Mutating a nanobody against a bacterial DUF2185 domain-containing protein

The target, a bacterial DUF2185 domain-containing protein or one domain of it, has the sequence: MGRRVRAGDRSILDVLLGMDKQFKLGPDDLRPLATGRGGCVATDGIVVDGRLVGVMIREATNRPNDSGWMFEGAGESPEEVTDRSRWGVYDVNTIANYDPAIIEHLDAPPGTVCLRDPSGIIRLPEGAARAFLSRE

The starting nanobody is: QVQLQESGGGLVQPGGSLRLSCAASGSSFLIIGFGWYRQAPGKQREQVATISVVGAANYADSVKGRFTISRDNAKNTVYLQMNSLKPEDTAVYYCNAFITESGLRLEDSWGQGTQVTVSS

The two are predicted to dock like this:
């Protein structure tokens, strides 16, 4: 059983910046499913609310400790995903513990877009991924 | 180290249209989202529209149905199409990019602003 870090005498600045989040999985809950892949960004829909990954996008990076992956939780509203306080930086392995279905996609090249539908996480064909990333 | 450059502001008559653009340049950054904000004299800066990396958009109530935010991720550029402009839309409009560098921290970057004036 994992532990939760509880808020206590936390500063109002930490709360305003979203730095005092209550994660669904604590450090003792994490298994080595996708270690050594560097950092990523993800929404609170995943790490606080416990949703599966709904969208995952990889962009090019020139640093080995940055995977280039960005993750949004399934079913998040436009208001949720545009709220900056609901984003954080994580190890890719952390997100894999919330949704192991991402693991088979983690070696995909920059420019990859994957979306969740009822059948699981679907990797878009290259042309559709380009169109998705260039929406006007 | 991200630099944002707004363009497309100007003077327009009520009922007119303008299209703002903002291009992000620099090195070693990923953009998670863009936003347009505005500030009229004597008022606080307010959110006008924001858009996520996946194209999900959110609008202030005062501009819904008249303004459209869009982005081109390949060009690191965000746009604001402003239609049916009113005198109350007069403000300096600021581009914002919500970024990460090296996947280690999240930061806001701001443009210098572009003036939009709606007057007869």
């Amino acid at each position: 059983m994992g532990r939760r870090v509880r808020a206590g005498d936390r500063s109002i600045l930490d709360v305003l910046l979203g730095m005092d989040k209550q994660f669904k999985l604590g450090p003792d809950d994490l298994r080595p499913l996708a270690t050594g892949r560097g950092g990523c960004v993800a929404t609170d829909g995943i790490v606080v609310d416990g949703r599966l990954v709904g969208v995952m996008i990889r962009e090019a990076t020139n640093r080995p400790n940055d995977s280039g992956w960005m993750f949004e939780g399934a079913g998040e509203s436009p208001e949720e995903v545009t709220d900056r306080s609901r984003w954080g930086v994580y190890d890719v392995n952390t997100i894999a513990n919330y949704d192991p279905a991402i693991i088979e996609h983690l070696d995909a090249p920059p420019g990859t877009v994957c979306l969740r539908d009822p059948s699981g996480i679907i990797r878009l064909p290259e042309g559709a991924a380009r169109a998705f990333l260039s929406r006007e | 180290q991200v630099q944002l450059q707004e363009s497309g502001g100007g003077l327009v008559q009520p009922g007119g249209s303008l299209r703002l653009s903002c291009a992000a340049s620099g090195s070693s950054f990923l953009i998670i989202g863009f936003g347009w904000y505005r500030q009229a004299p004597g008022k606080q800066r307010e959110q006008v529209a924001t858009i996520s990396v996946v194209g999900a958009a959110n609008y202030a109530d005062s501009v819904k149905g008249r303004f459209t935010i869009s982005r081109d991720n390949a060009k690191n550029t965000v746009y604001l199409q402003m239609n049916s402009l009113k005198p109350e839309d007069t403000a300096v409009y600021y581009c914002n990019a919500f970024i990460t560098e090296s996947g280690l921290r999240l930061e806001d970057s701001w443009g210098q602003g572009t003036q939009v004036t709606v007057s007869s």

The nanobody sits across the target's strands and neighbouring loops and helices. In CDR1, Ile32 rests against target Val41 and Trp87. In CDR2, Val53 covers target Ile57 and Met70, and Ser52 hydrogen-bonds to target Glu72. In CDR3, Phe98 lies against target Arg84 and Trp87, Leu106 runs along target Trp87, Gly88 and Val89, and Asn96 and Asp108 engage target Arg84. Numbering is sequential along each chain, not by an antibody scheme.

Every structure here is predicted, and every binding outcome is inferred from those predictions without measurement. Each round mutates the working design, the best nanobody so far, and is compared with it.

1. Ser52 to Arg with Phe98 to Tyr is computed to be strongly negative for binding. Ser52 hydrogen-bonds to target Glu72 beside Val81, and Phe98 meets target Arg84 and Trp87. Arginine could complement the glutamate but may be too long, while tyrosine adds a hydroxyl to accommodate. The variant has no reliable placement on the target, and neither mutation can be singled out.

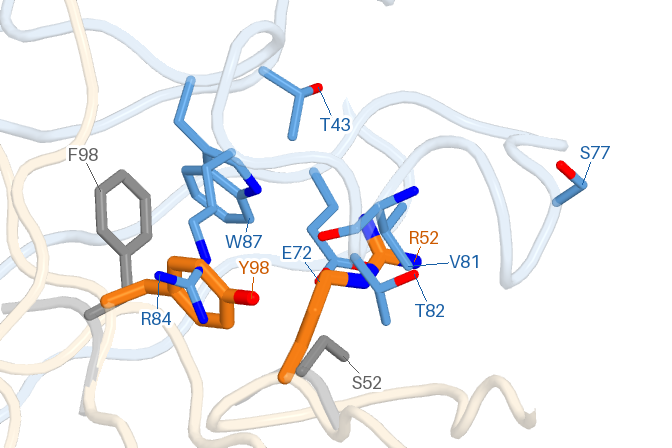
Ser52 to Arg and Phe98 to Tyr, overlaid on the earlier pose near target Glu72, Arg84 and Trp87, with old side chains gray, new ones orange and target residues blue. Each close-up shows one of several predicted models, with close polar atoms joined by dashes; the discussion ignores those that don't recur across predictions.

2. The Leu106 to Ser variant is predicted to be severely impaired. Leucine covers the target strand at Trp87, Gly88 and Val89, whereas the serine variant cannot be positioned with confidence. As the only mutation, it suggests that this patch needs more nonpolar surface than a small polar side chain offers.

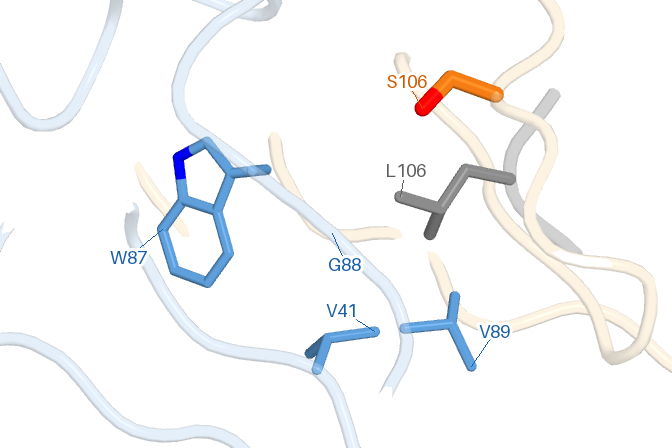
Leu106 to Ser beside target Trp87, Gly88 and Val89.

3. With Ile32 to Tyr and Thr50 to His, the modelled complex seems far more loosely bound. Ile32 fits against target Val41 and Trp87, and Thr50 against target Thr82. Both replacements put a ring where a compact branched side chain sat, so crowding is plausible, although the new arrangement is too uncertain to show it.

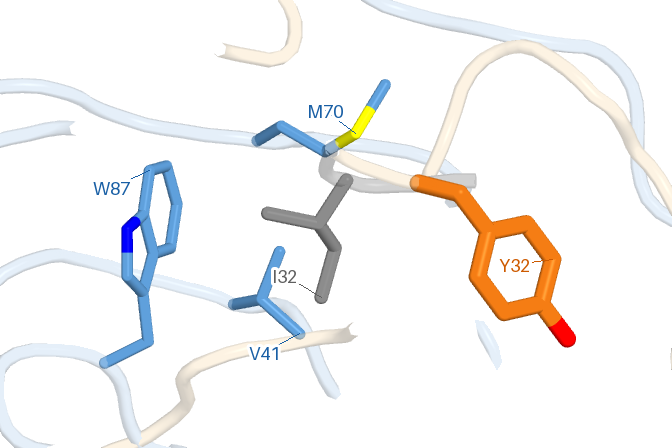
Ile32 to Tyr, overlaid on the earlier pose near target Val41, Met70 and Trp87.

4. The predicted binding call for Val53 to Leu with Phe98 to Asp is a large loss. Val53 touches target Ile57 and Met70, where leucine may be too long. Aspartate could pair with target Arg84 but gives up the ring that meets target Trp87. No dependable pose emerges to separate these explanations.

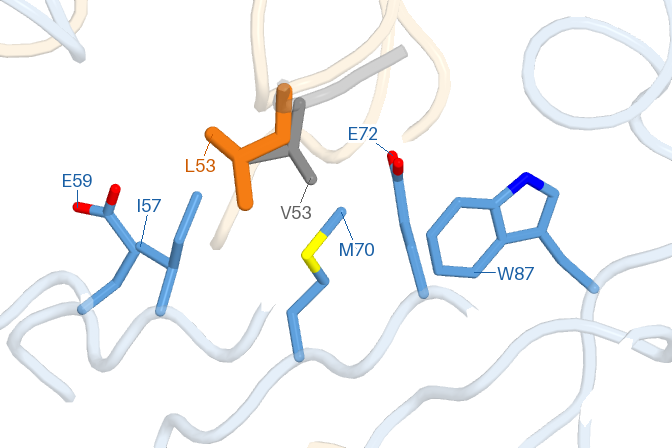
Val53 to Leu near target Ile57, Met70 and Glu72.

5. Asn96 to Asp with Leu106 to Met is computed to be about flat for binding. The hydrogen bond from position 96 to target Arg84 becomes a salt bridge, and methionine covers the same strand as leucine, while binder Leu30 leaves target Gly68. A flexible nonpolar side chain appears acceptable at 106, though opposing effects could cancel. The starting nanobody remains the working design.

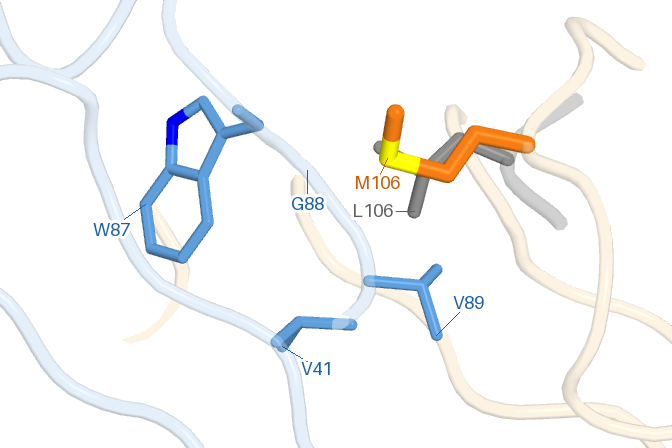
Leu106 to Met beside target Trp87, Gly88 and Val89.

6. The variant carrying Leu30 to Gln and Glu101 to Asn is predicted to be greatly improved. Leu30 only leans on target Gly68, whereas glutamine hydrogen-bonds to that residue's backbone and reaches target Met70. Glu101 has no steady partner, but Asn101 forms a backbone hydrogen bond with target Arg63. Neutral amides seem to suit these exposed loops, though the credit cannot be divided. Both mutations enter the working design.

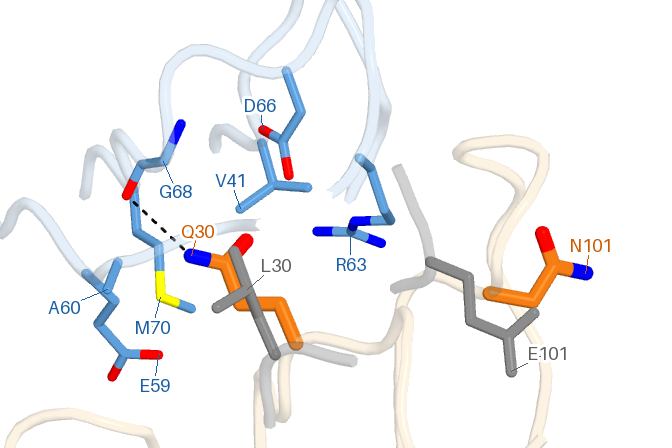
Leu30 to Gln and Glu101 to Asn near target Arg63, Gly68 and Met70.

7. With Thr100 to Glu and Ser102 to Tyr, the predicted complex seems much more loosely bound. In the working design, Thr100 hydrogen-bonds to target Arg63 and Ser102 only grazes it. Glutamate may bring charge too near target Val41 or Asp66, or tyrosine may be too bulky, but the variant's placement is unresolved.

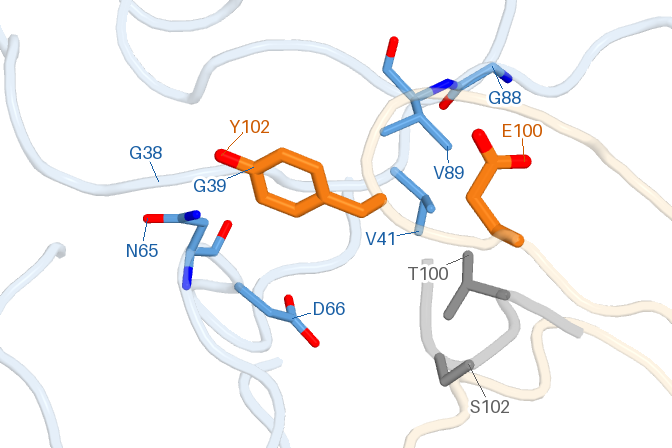
Thr100 to Glu and Ser102 to Tyr, overlaid on the earlier pose near target Val41, Asn65 and Asp66.

8. For Ile31 to Trp with Ser102 to Glu, the computed binding call is a large loss. The original residues make only marginal contact, with target Met70 and Arg63 respectively, and the variant finds no trustworthy pose. Tryptophan might disturb the shape of CDR1, but the contacts do not explain the result.

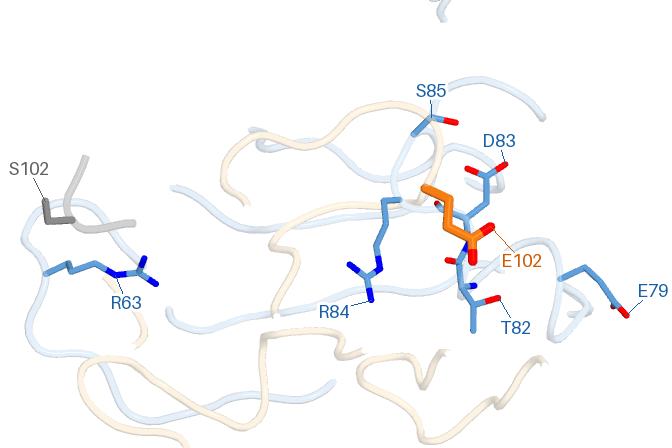
Ser102 to Glu, overlaid on the earlier pose, with target Arg63, Glu79 and Arg84 drawn.

9. Ile51 to Leu with Leu106 to Lys is computed to be strongly negative for binding. Ile51 scarcely reaches target Thr82, whereas Leu106 lies along target Trp87 to Val89. Charge on that largely nonpolar patch is the likelier cause, although the mutations are not separated and the new pose is uncertain.

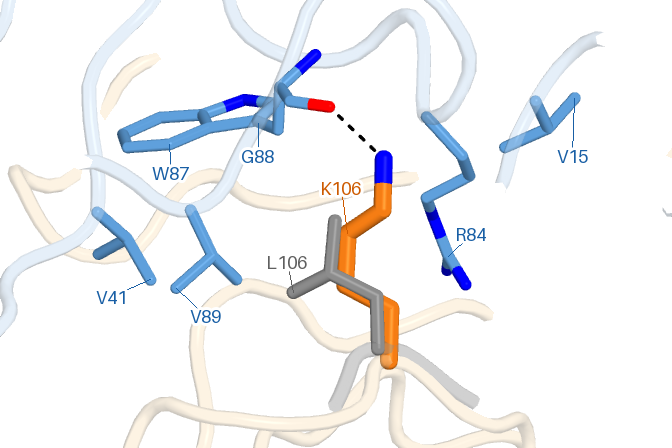
Leu106 to Lys near target Trp87, Gly88 and Val89.

10. In predicted binding, the Phe98 to Trp variant is impaired. The larger ring keeps target Arg84 and Trp87 and extends to Thr82. Binder Leu106 gains a backbone hydrogen bond with target Arg84, but binder Asn96 loses its bond to that arginine. The extra bulk probably disturbs the fit around Arg84 more than the added contact repays.

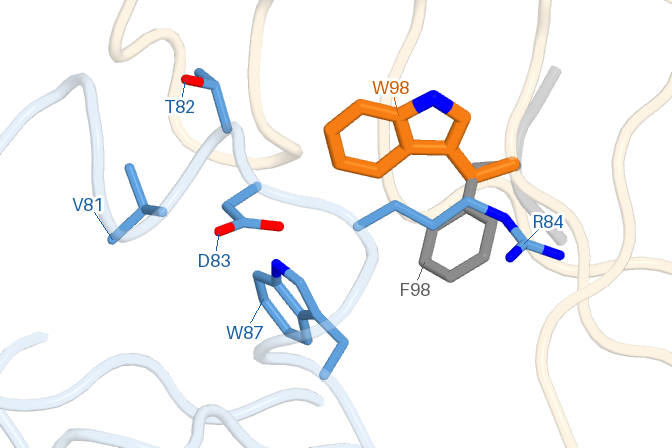
Phe98 to Trp among target Thr82, Arg84 and Trp87.

11. With Ser28 to Gly and Thr100 to Leu, the modelled complex seems more tightly bound. Glycine keeps only a trace of serine's contact with target Arg63. Position 100 gives up hydrogen bonding to that arginine and settles against target Val41. Nonpolar contact may be worth more here than exposed polar bonds, though glycine's flexibility could also contribute. Both mutations are carried forward.

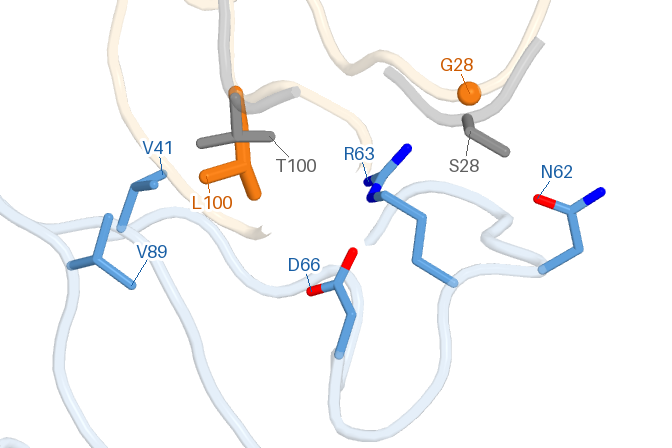
Thr100 to Leu and Ser28 to Gly near target Val41 and Arg63.

12. The predicted binding call for Leu104 to Tyr with Leu106 to Ile is a loss. Leu104 lies against target Arg63, Asn65 and Asp66; tyrosine leaves Arg63, hydrogen-bonds to the backbone of the other two and reaches target Val89. Isoleucine keeps leucine's partners. Elsewhere, CDR2 gains contacts, but binder Phe34 and Asn73 lose hydrogen bonds to target Arg84 and Leu133 respectively. These mixed changes leave the cause unclear.

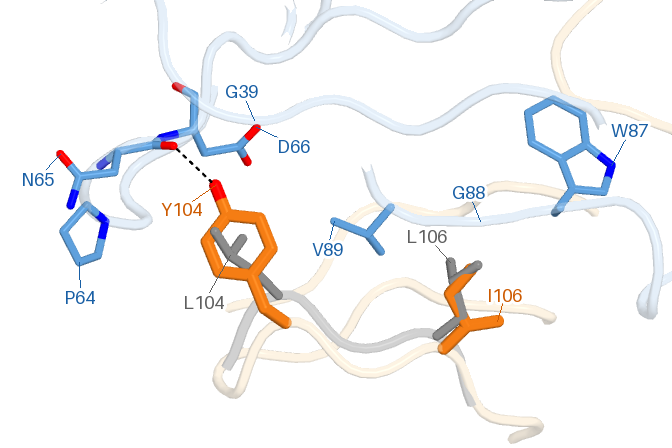
Leu104 to Tyr and Leu106 to Ile near target Asn65, Asp66, Trp87 and Val89.

13. Ala56 to Ile with Leu100 to Ser is computed to be strongly negative for binding. Isoleucine adds target Val81 to alanine's contact with Pro78, but serine hardly reaches target Val41, and binder Leu104 leaves target Asp66. Uncovering Val41 would fit round 11, although isoleucine could also be crowding the target's helix.

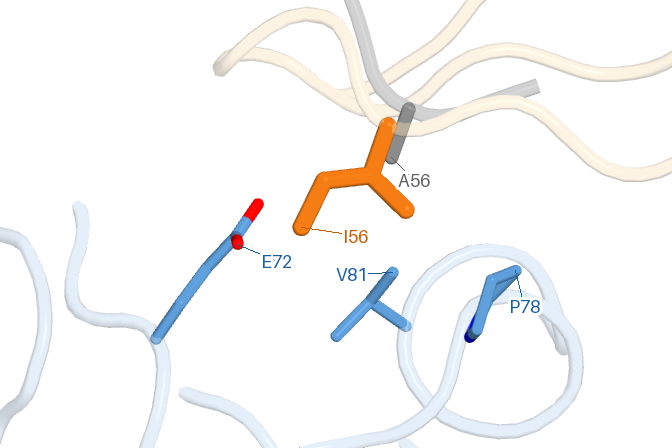
Ala56 to Ile beside target Pro78 and Val81.

14. The Val54 to Ser variant is predicted to be improved. Valine sits against target Glu72 and Phe132. Serine keeps Phe132, touches target Val55 and hydrogen-bonds to Glu72 through both side chain and backbone, plausibly satisfying a carboxylate that valine only covers. Binder Ser52 regains its bond to target Glu72, and binder Asp72 bonds to target Ser134, while binder Asn73 loses a bond to target Leu133. Ser54 joins the working design.

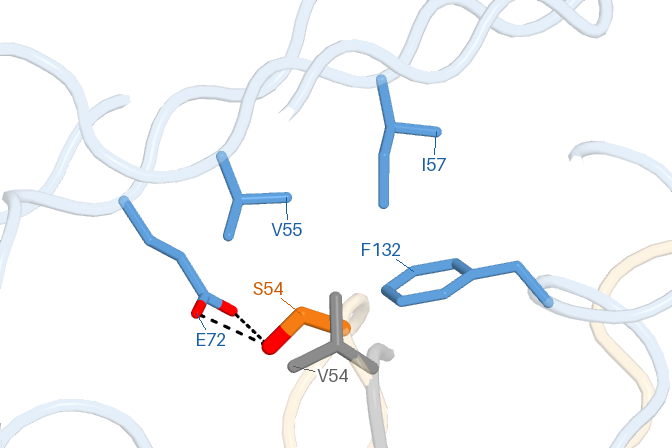
Val54 to Ser among target Val55, Glu72 and Phe132.

15. With Ile32 to Leu and Leu106 to Tyr, the predicted complex seems far more loosely bound. Leu32 keeps target Val41 but loses Trp87. Tyr106 hydrogen-bonds to the backbone of target Gly88 and Val89, yet also leaves Trp87. Binder Gln30 and Leu100 turn from target Gly68 and Val41 toward Arg63. The new polar bonds apparently cannot replace the nonpolar cover lost around the tryptophan.

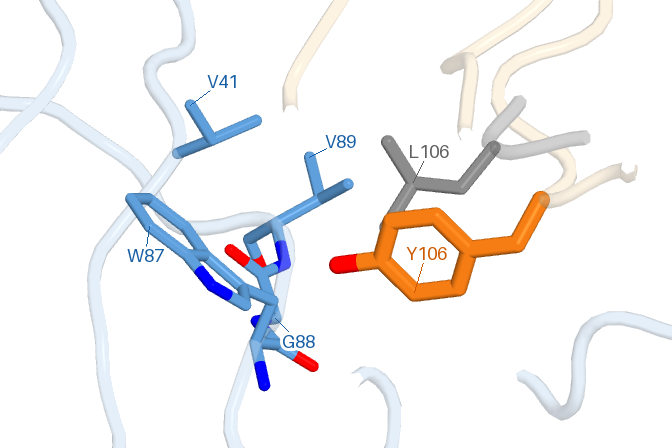
Leu106 to Tyr near target Trp87, Gly88 and Val89.

16. The computed binding call for Ser102 to Asp is essentially no change. Aspartate, like serine, only brushes target Arg63 and forms no salt bridge, though binder Asn101 gains a backbone hydrogen bond there. Negative charge alone at 102 is thus unlikely to explain round 8. The working design keeps serine.

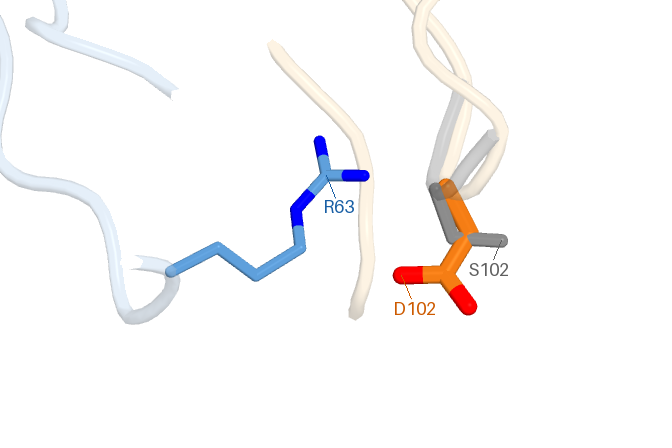
Ser102 to Asp near target Arg63.

17. Phe34 to Asp with Ala57 to Tyr is computed to be negative for binding. Position 34 loses its backbone hydrogen bond to target Arg84, and the tyrosine, like alanine, only skims target Pro78, now also grazing Thr82. Despite some gains elsewhere, binder Arg19 loses its salt bridge with target Glu136, and binder Gln30 and Thr50 lose contacts. Phe34 may help support the binder's loops, but neither mutation is isolated.

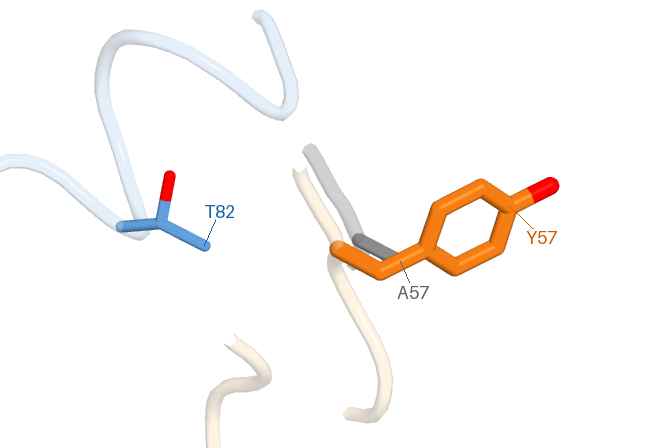
Ala57 to Tyr near target Thr82.

The best design overall comes from round 14 and carries Ser28 to Gly, Leu30 to Gln, Val54 to Ser, Thr100 to Leu and Glu101 to Asn. Its interface is confidently modelled, and it is predicted to bind far better than the start.

Its sequence is: QVQLQESGGGLVQPGGSLRLSCAASGSGFQIIGFGWYRQAPGKQREQVATISVSGAANYADSVKGRFTISRDNAKNTVYLQMNSLKPEDTAVYYCNAFILNSGLRLEDSWGQGTQVTVSS

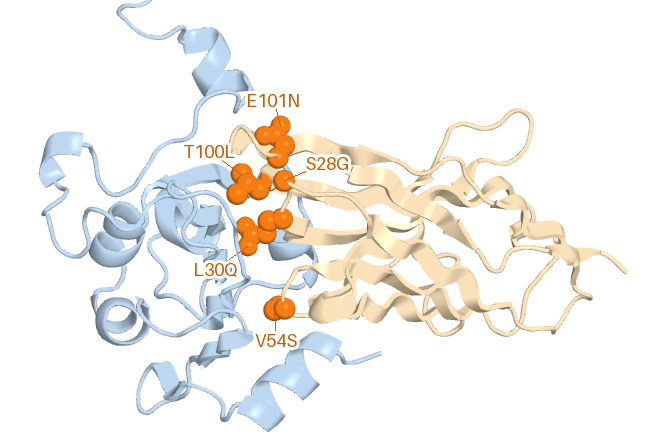
The final complex, with the target pale blue, the binder pale orange and side chains that differ from the start as orange spheres.

The predictions favor nonpolar cover over target Val41 and Trp87 to Val89, supplied by binder Ile32, Phe98, Leu100 and Leu106, with Val53 against target Ile57 and Met70. Methionine appears tolerable at 106. Around this core they favor matched polar partners: binder Ser52 and Ser54 for target Glu72, Gln30 for the backbone of target Gly68, and Asn96 and Asp108 for target Arg84. The binder's framework extends the interface to target Leu133, Ser134 and Glu136.

The predictions most clearly disfavor serine at binder position 106 and tryptophan at 98, each tested alone. Paired mutations also caution against charge at 100 or 106, serine at 100, reshaping Ile32, and trading contact with target Trp87 for hydrogen bonds. Added charge near the target's arginines brings no evident predicted benefit.